The surface covered by this nanobody consists of a helical face and neighbouring strands on an ABM domain-containing protein from Erwiniaceae. Binding effects and structures alike came from calculation rather than experiment.

Target sequence: MLMVVVKMKVSSADYARFKPLLVDNAAASLMEEGCFCFDIGELQEASPGSHAFLLYEVYQDREAFERHLTSAHFLSFDRQTAAMLQHKAIAFYQQIGK

Starting nanobody: QVQLQESGGGLVQPGGSLRLSCAASGDSSNWFIMGWYRQAPGHQRELVAVKASDFSATYTESVKGRFTISRDNARKMVYLQMNSLKPEDTAVYYCNAHRFTRNGDEYTMGHYWGQGTQVTVSS

A model of the two together, with the target as the first chain:
């Protein structure tokens, strides 16, 4: 399985708008065939004025992840949040255990 | 450093066909998600079709069965074959690309838009 870790940061000014969008995208993503996990976390004890999020996603394979990236819910989320992001990074892991 | 150039728009009668093309210039080593959006006067820009690879394509419901997205990865081209065109397909069509750029062990994702090409479907 393919494991995807996403880190994102937004300002306090964008936080109230960003968080519901992230939650809605996570819920829709879990309905995708081949998406097995879409956990979202908010960093505890973050620096003042900044809010950091960790996304832990698990997909059947690369094709399933590409279907996620072409989904309406992801594209809508990505378009609406692009200007809010102070930071976004994506890392890919091969699952080697549970 | 990705630039997108659309072509193939124009005036066509209802029931006709057009083929839109979009060329991505710049570094050819990038992993792209490419697609088409459209915007009619008085409406928000909406997704038409998007393709990440030869296996993944998504279409808005109103164009399924009439439009086909395809890619030529060697040439960094994406195409939209539009058949059975209707007046409600009249819009400016925009090419969109997502570029993944490697930064150490991580990636960042950039968004790019073309300037748009007008499609007009009328008698």
């Amino acid at each position: 399985m393919l494991m995807v870790v996403v880190k994102m940061k937004v300002s306090s000014a964008d936080y109230a708008r960003f968080k519901p969008l992230l939650v809605d995208n996570a819920a829709a993503s879990l309905m995708e065939e081949g998406c097995f996990c879409f956990d979202i976390g908010e960093l505890q004890e973050a620096s003042p004025g900044s809010h950091a999020f960790l996304l832990y996603e698990v997909y059947q394979d690369r094709e399933a992840f590409e279907r996620h990236l072409t989904s309406a819910h992801f594209l809508s989320f990505d378009r609406q949040t692009a200007a809010m992001l102070q930071h976004k990074a994506i890392a890919f892991y091969q699952q080697i255990g549970k | 450093q990705v630039q997108l150039q659309e072509s193939g728009g124009g005036l066509v009668q209802p029931g006709g066909s057009l083929r839109l093309s979009c060329a991505a210039s710049g570094d050819s080593s990038n992993w792209f998600i490419m697609g088409w959006y459209r915007q009619a006067p008085g409406h928000q820009r909406e997704l038409v079709a998007v393709k990440a690879s030869d296996f993944s394509a998504t279409y808005t419901e109103s164009v399924k069965g009439r439009f086909t997205i395809s890619r030529d990865n060697a040439r960094k081209m994406v195409y939209l074959q539009m058949n059975s065109l209707k007046p409600e397909d009249t819009a400016v069509y925009y090419c969109n690309a997502h570029r993944f750029t490697r930064n150490g062990d991580e990636y960042t994702m950039g968004h790019y838009w073309g300037q748009g090409t007008q499609v007009t479907v009328s008698s």

Residues are numbered sequentially along each chain, without an antibody numbering scheme. Initially, the binder's CDR1 and CDR2 lay against the target's helices around Glu66, Leu69 and Thr70, while CDR3 reached strand residues such as Ile90. Each trial altered the template, meaning the best binder so far.

Trial 1 made the substitution S56K in CDR2, where serine grazed the target's Glu63, Glu66, Arg67 and Thr70. Computed binding was essentially unchanged, and the template stayed. Lysine only brushed Glu63, forming no salt bridge.

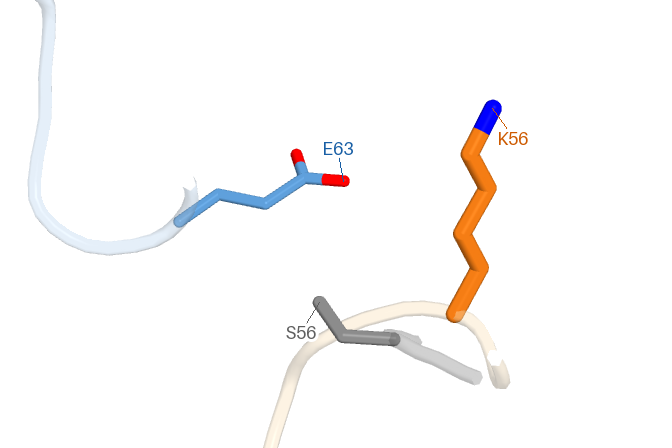
S56K near target Glu63, with the old binder overlaid on the new pose (old side chain gray, new orange, target blue). The close-ups each come from a single predicted structure, whose polar contacts are dashed; the discussion ignores those that don't recur across predictions.

In trial 2, E106G replaced a CDR3 glutamate that formed a salt bridge with the target's Lys7 and rested against Ala89. The result was a large predicted loss. The binder could not be placed reliably, perhaps because glycine both removed those contacts and loosened the loop.

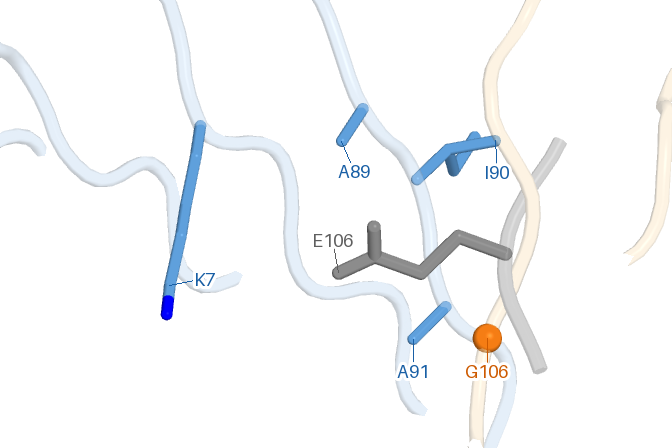
E106G with target Lys7, Ala89, Ile90 and Ala91.

Trial 3 tested I33V, shortening a CDR1 side chain that lay against the target's Leu69. Predicted affinity held steady, and the template was retained. Valine touched both Leu69 and Thr70, so a smaller hydrophobic group apparently sufficed.

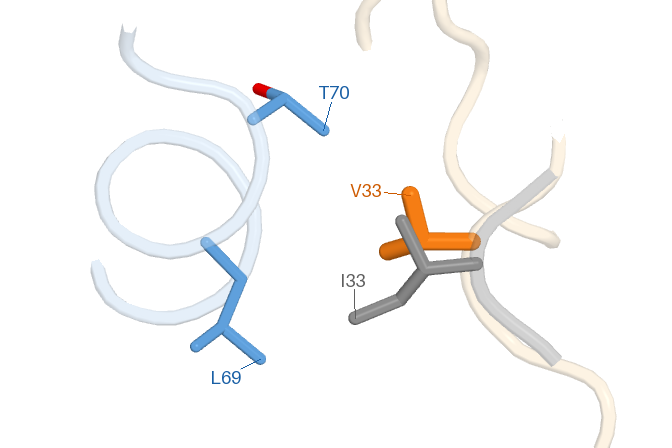
I33V with target Leu69 and Thr70.

Trial 4 brought S53A to CDR2, removing a hydroxyl that hydrogen-bonded to the target's Glu66. This design was predicted to bind better and became the template. Alanine made little contact itself, but the backbone of the binder's Asp54, Phe55 and Ser56 now hydrogen-bonded to Glu66. The loop had probably settled around the carboxylate, a natural partner for backbone amides.

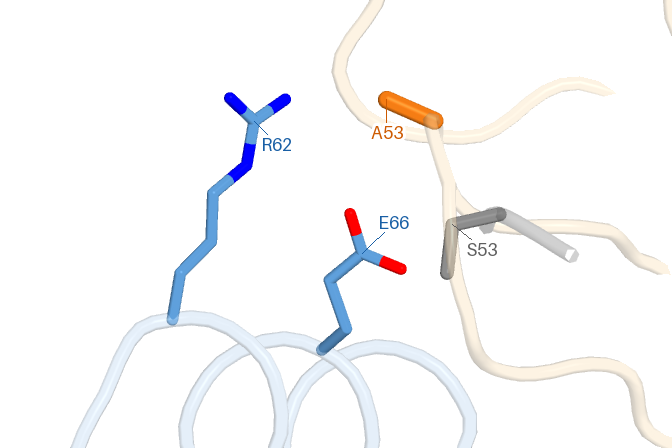
S53A with target Arg62 and Glu66.

Trial 5, F55G, removed a CDR2 ring lying against the target's Glu63 and Glu66, at a position whose backbone also bonded to Glu66. Computed binding went down. Glycine kept no stable contact, and the binder's Asp54 and Ser56 lost polar interactions, suggesting that the ring helped organize the loop.

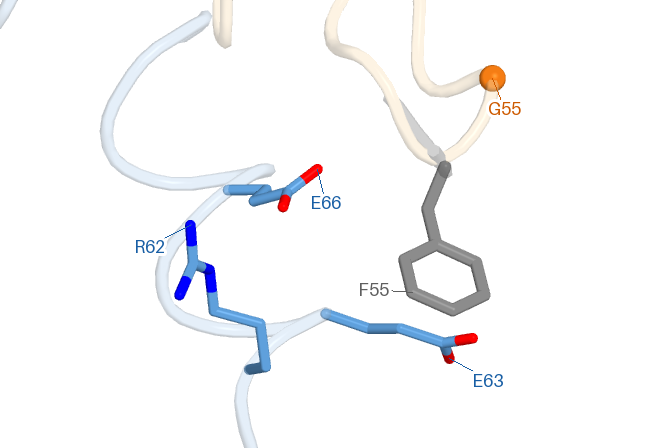
F55G with target Arg62, Glu63 and Glu66.

In trial 6, D54G replaced a CDR2 aspartate that paired with the target's Arg62 and bonded through its backbone to Glu66, despite their like charges. The variant was expected to be a weaker binder. Position 54 disengaged and the binder shifted, so the cost may have come from the rearrangement rather than the salt bridge alone.

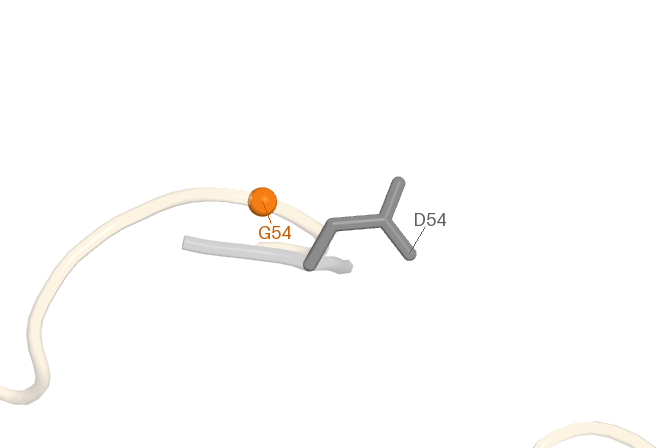
D54G, with the old binder overlaid on the new pose and no target residue near enough to draw.

Trial 7 introduced I33S where isoleucine touched the target's Leu69. Predicted affinity fell. Serine made no lasting contact, and some CDR2 interactions also disappeared. Unlike valine, it probably offered too little nonpolar surface to cover the leucine.

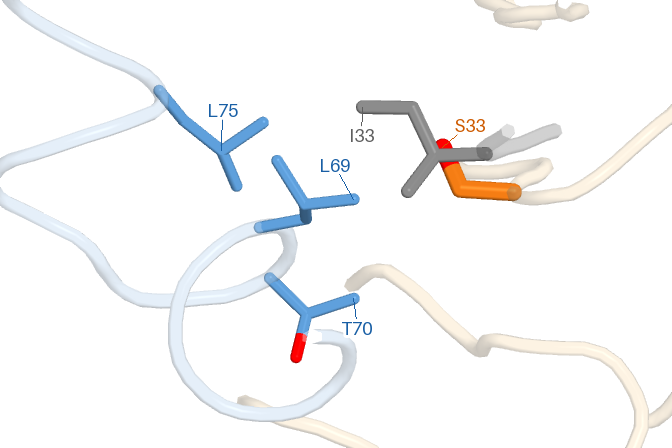
I33S with target Leu69, Thr70 and Leu75.

Trial 8, A52V, enlarged a CDR2 alanine sitting against the target's Glu66. Computed binding dropped sharply, and no dependable binding arrangement emerged. A branched side chain likely did not fit so close to the helix.

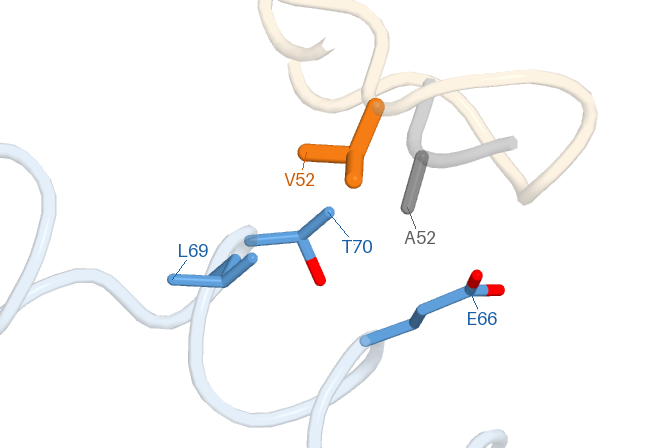
A52V with target Glu66, Leu69 and Thr70.

Trial 9 combined D54E and Y107P. The binder's Asp54 had engaged target Arg62 and Glu66, while Tyr107 in CDR3 bonded backbone to backbone with target Ile90 and leaned on Phe92. The pair gave a predicted loss. Both backbone bonds survived, but the Arg62 salt bridge and the Phe92 contact vanished; either substitution could have been responsible.

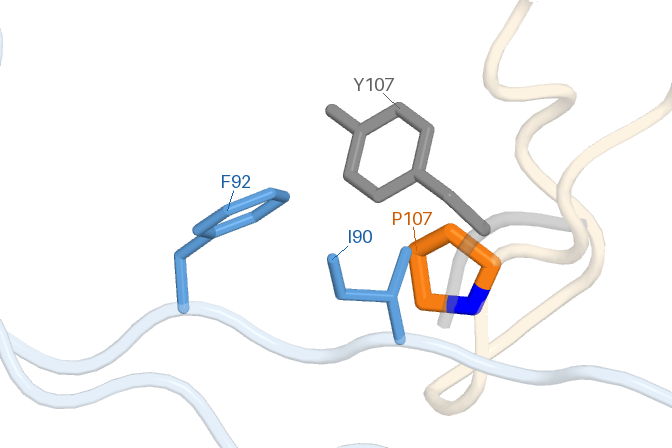
Y107P with target Ile90 and Phe92.

Trial 10 joined F55R with S56D. Phenylalanine had covered the target's Glu63 and Glu66, and serine had nestled against Glu66, Arg67 and Thr70. The design was predicted to bind worse. Arginine formed a salt bridge with Glu66, but the new aspartate disengaged and the binder's Asp54 lost its bonds. The added charge pair apparently could not offset the disturbed loop.

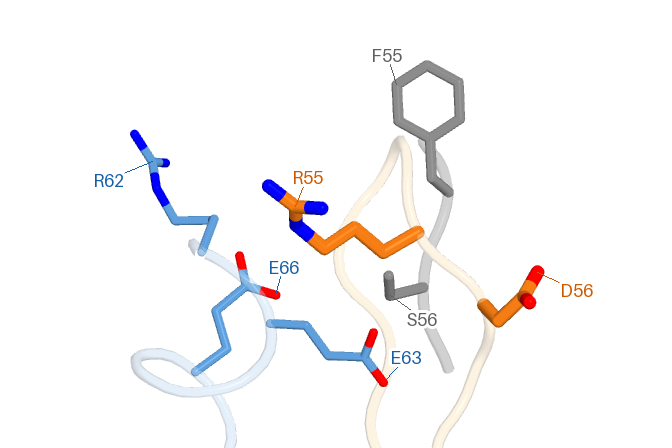
F55R and S56D with target Arg62, Glu63 and Glu66, the old binder overlaid on the new pose.

In trial 11, A57Y enlarged a CDR2 residue that only skimmed the target's Thr70. Predicted affinity rose, and the substitution was carried forward. Tyrosine also merely skimmed Thr70, so the contacts left this gain unexplained.

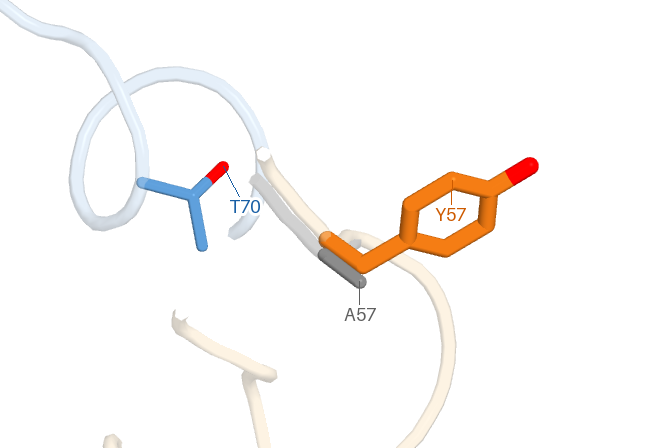
A57Y with target Thr70.

Trial 12, F55P, returned to the phenylalanine over the target's Glu63 and Glu66. A weaker binder was expected from this change. Proline made no steady contact, and the binder's Ser56 lost its backbone bond to Glu66. Lacking both an aromatic ring and an amide hydrogen, proline seemed poorly suited to this loop.

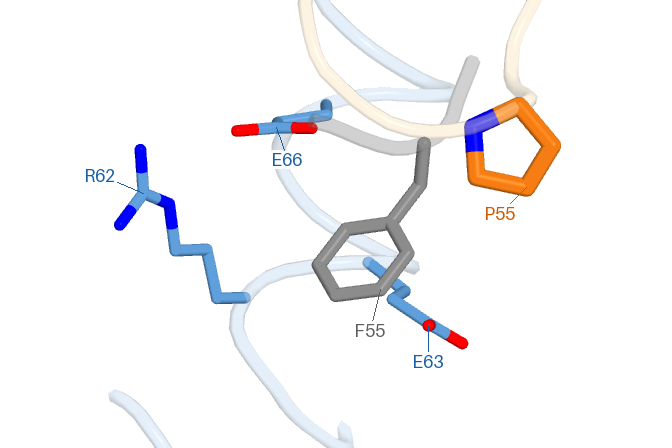
F55P with target Arg62, Glu63 and Glu66.

Trial 13 paired F100K with E106K in CDR3. Phenylalanine had rested on the target's Ile90 and Phe92, and glutamate had met Lys7 and Ala89. Predicted affinity fell steeply, and the complex could not be modelled with confidence. Burying a charge against hydrophobic residues or placing lysine near Lys7 could each have contributed.

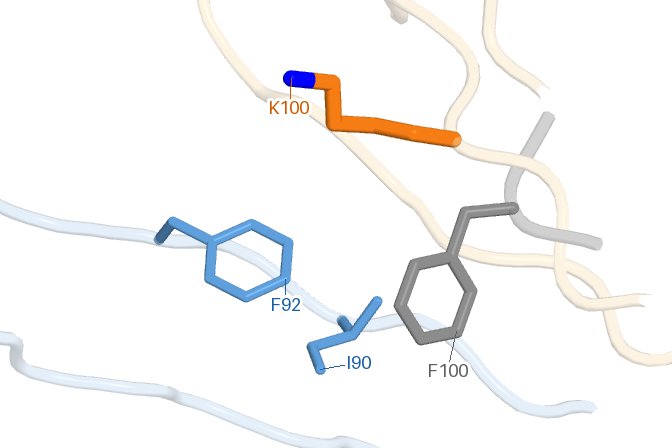
F100K with target Ile90 and Phe92.

Trial 14 combined I33V, beside the target's Leu69, with H111S, which replaced a CDR3 histidine bonded to target Asp78 and touching Arg79. Computed binding went up, and both substitutions entered the template. Valine kept the Leu69 contact, while serine only grazed Asp78. The earlier neutral result for I33V hinted at a role for H111S, but that substitution was never tested alone, and the contacts offered no explanation.

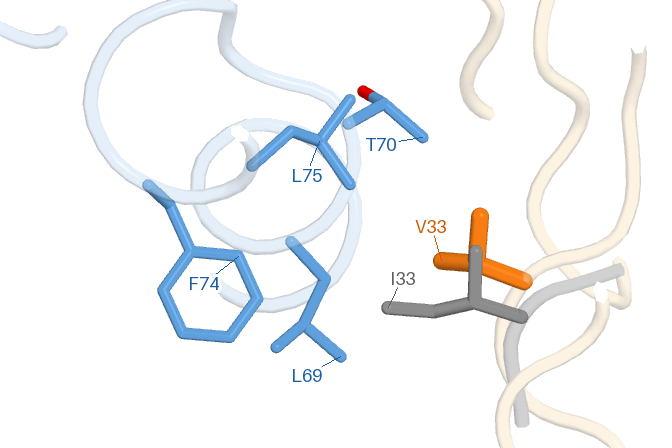
I33V with target Leu69, Thr70, Phe74 and Leu75.

In trial 15, F32L replaced a CDR1 ring in contact with the target's Leu69. A predicted loss followed. Leucine still reached Leu69, but the binder's Phe100 and Met109 lost contact with target Phe65 and Ile90, respectively. The ring may have helped position CDR3.

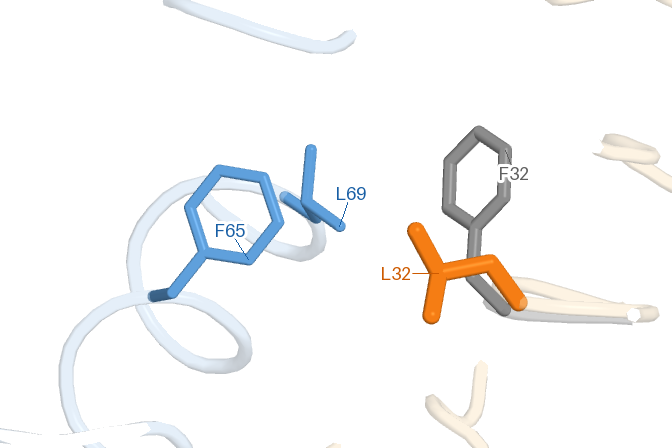
F32L with target Phe65 and Leu69.

Trial 16 repeated D54G on the current template, where aspartate still engaged the target's Arg62 and Glu66. This time computed binding stayed about level, and the substitution was not adopted. Glycine kept the backbone bond to Glu66, while the binder's Ser56 switched its backbone bond to target Glu63. The salt bridge thus seemed dispensable when the loop found other support.

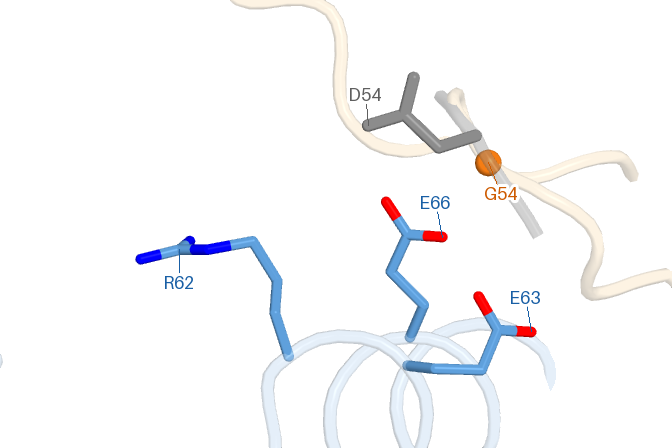
D54G with target Arg62, Glu63 and Glu66.

Trial 17 made S56A and H98I together. Serine had contacted the target's Glu66, Arg67 and Thr70, and the CDR3 histidine had hydrogen-bonded to Asp78. Predicted affinity hardly moved, so the template stood. Alanine preserved serine's contacts except the hydrogen bond to the Arg67 backbone, isoleucine met target Phe74, and the binder's Ser111 bonded to Asp78. Gains and losses may have balanced.

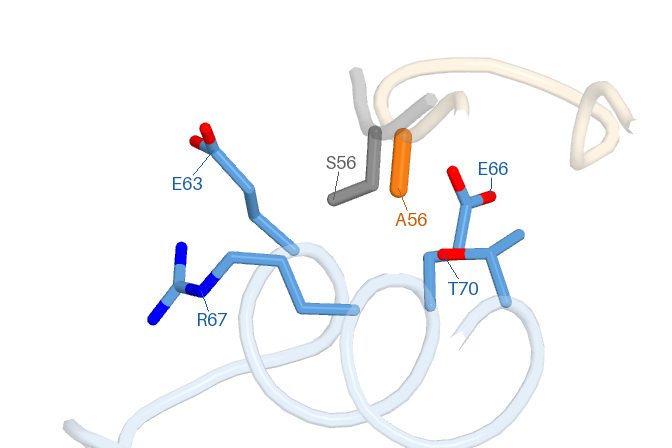
S56A with target Glu63, Glu66, Arg67 and Thr70.

Trial 18, Y107L, replaced the tyrosine that bonded to the target's Ile90 backbone and lay on Phe92. The variant was predicted to bind worse. Leucine kept the bond and touched both residues, but the binder's Phe100 lost contact with target Phe65. An aromatic ring perhaps supported this cluster better.

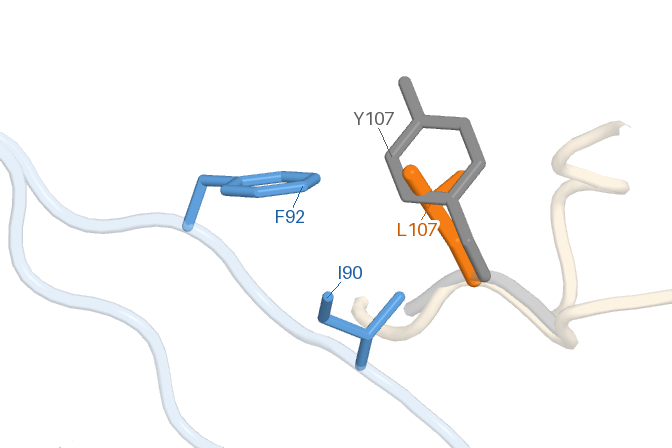
Y107L with target Ile90 and Phe92.

The best design overall came from trial 14 and carried I33V, S53A, A57Y and H111S. It was expected to be a far stronger binder than the starting nanobody.

Final nanobody: QVQLQESGGGLVQPGGSLRLSCAASGDSSNWFVMGWYRQAPGHQRELVAVKAADFSYTYTESVKGRFTISRDNARKMVYLQMNSLKPEDTAVYYCNAHRFTRNGDEYTMGSYWGQGTQVTVSS

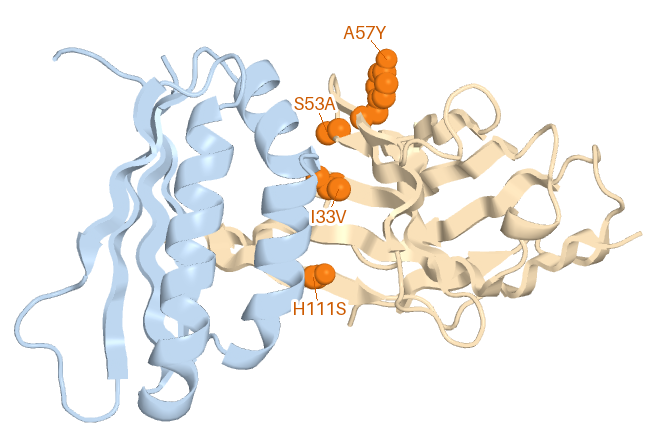
The final complex, with target pale blue, binder pale orange and side chains that differ from the start as orange spheres.

Against this target, the predictions favored a CDR2 loop that offered backbone hydrogen bonds to Glu66, with alanine at binder positions 52 and 53, phenylalanine at 55 and a small neutral residue at 56. The binder's Asp54 mattered in one template but was replaceable in another. Target Leu69 was best covered by the binder's Phe32 and a branched hydrophobic residue at 33. Along the target's Ile90 and Phe92, the predictions favored keeping the binder's aromatic Phe100 and Tyr107, together with the backbone bond from 107. They also favored the binder's Glu106, although its salt bridge to target Lys7 was absent from the final model. Tyr57 and, less certainly, Ser111 suited the binder for unclear reasons.

The changes to avoid, by these predictions, were added bulk at binder position 52, glycine or proline at 55, serine at 33, leucine at 32 or 107, glycine at 106, and lysines at 100 and 106 together.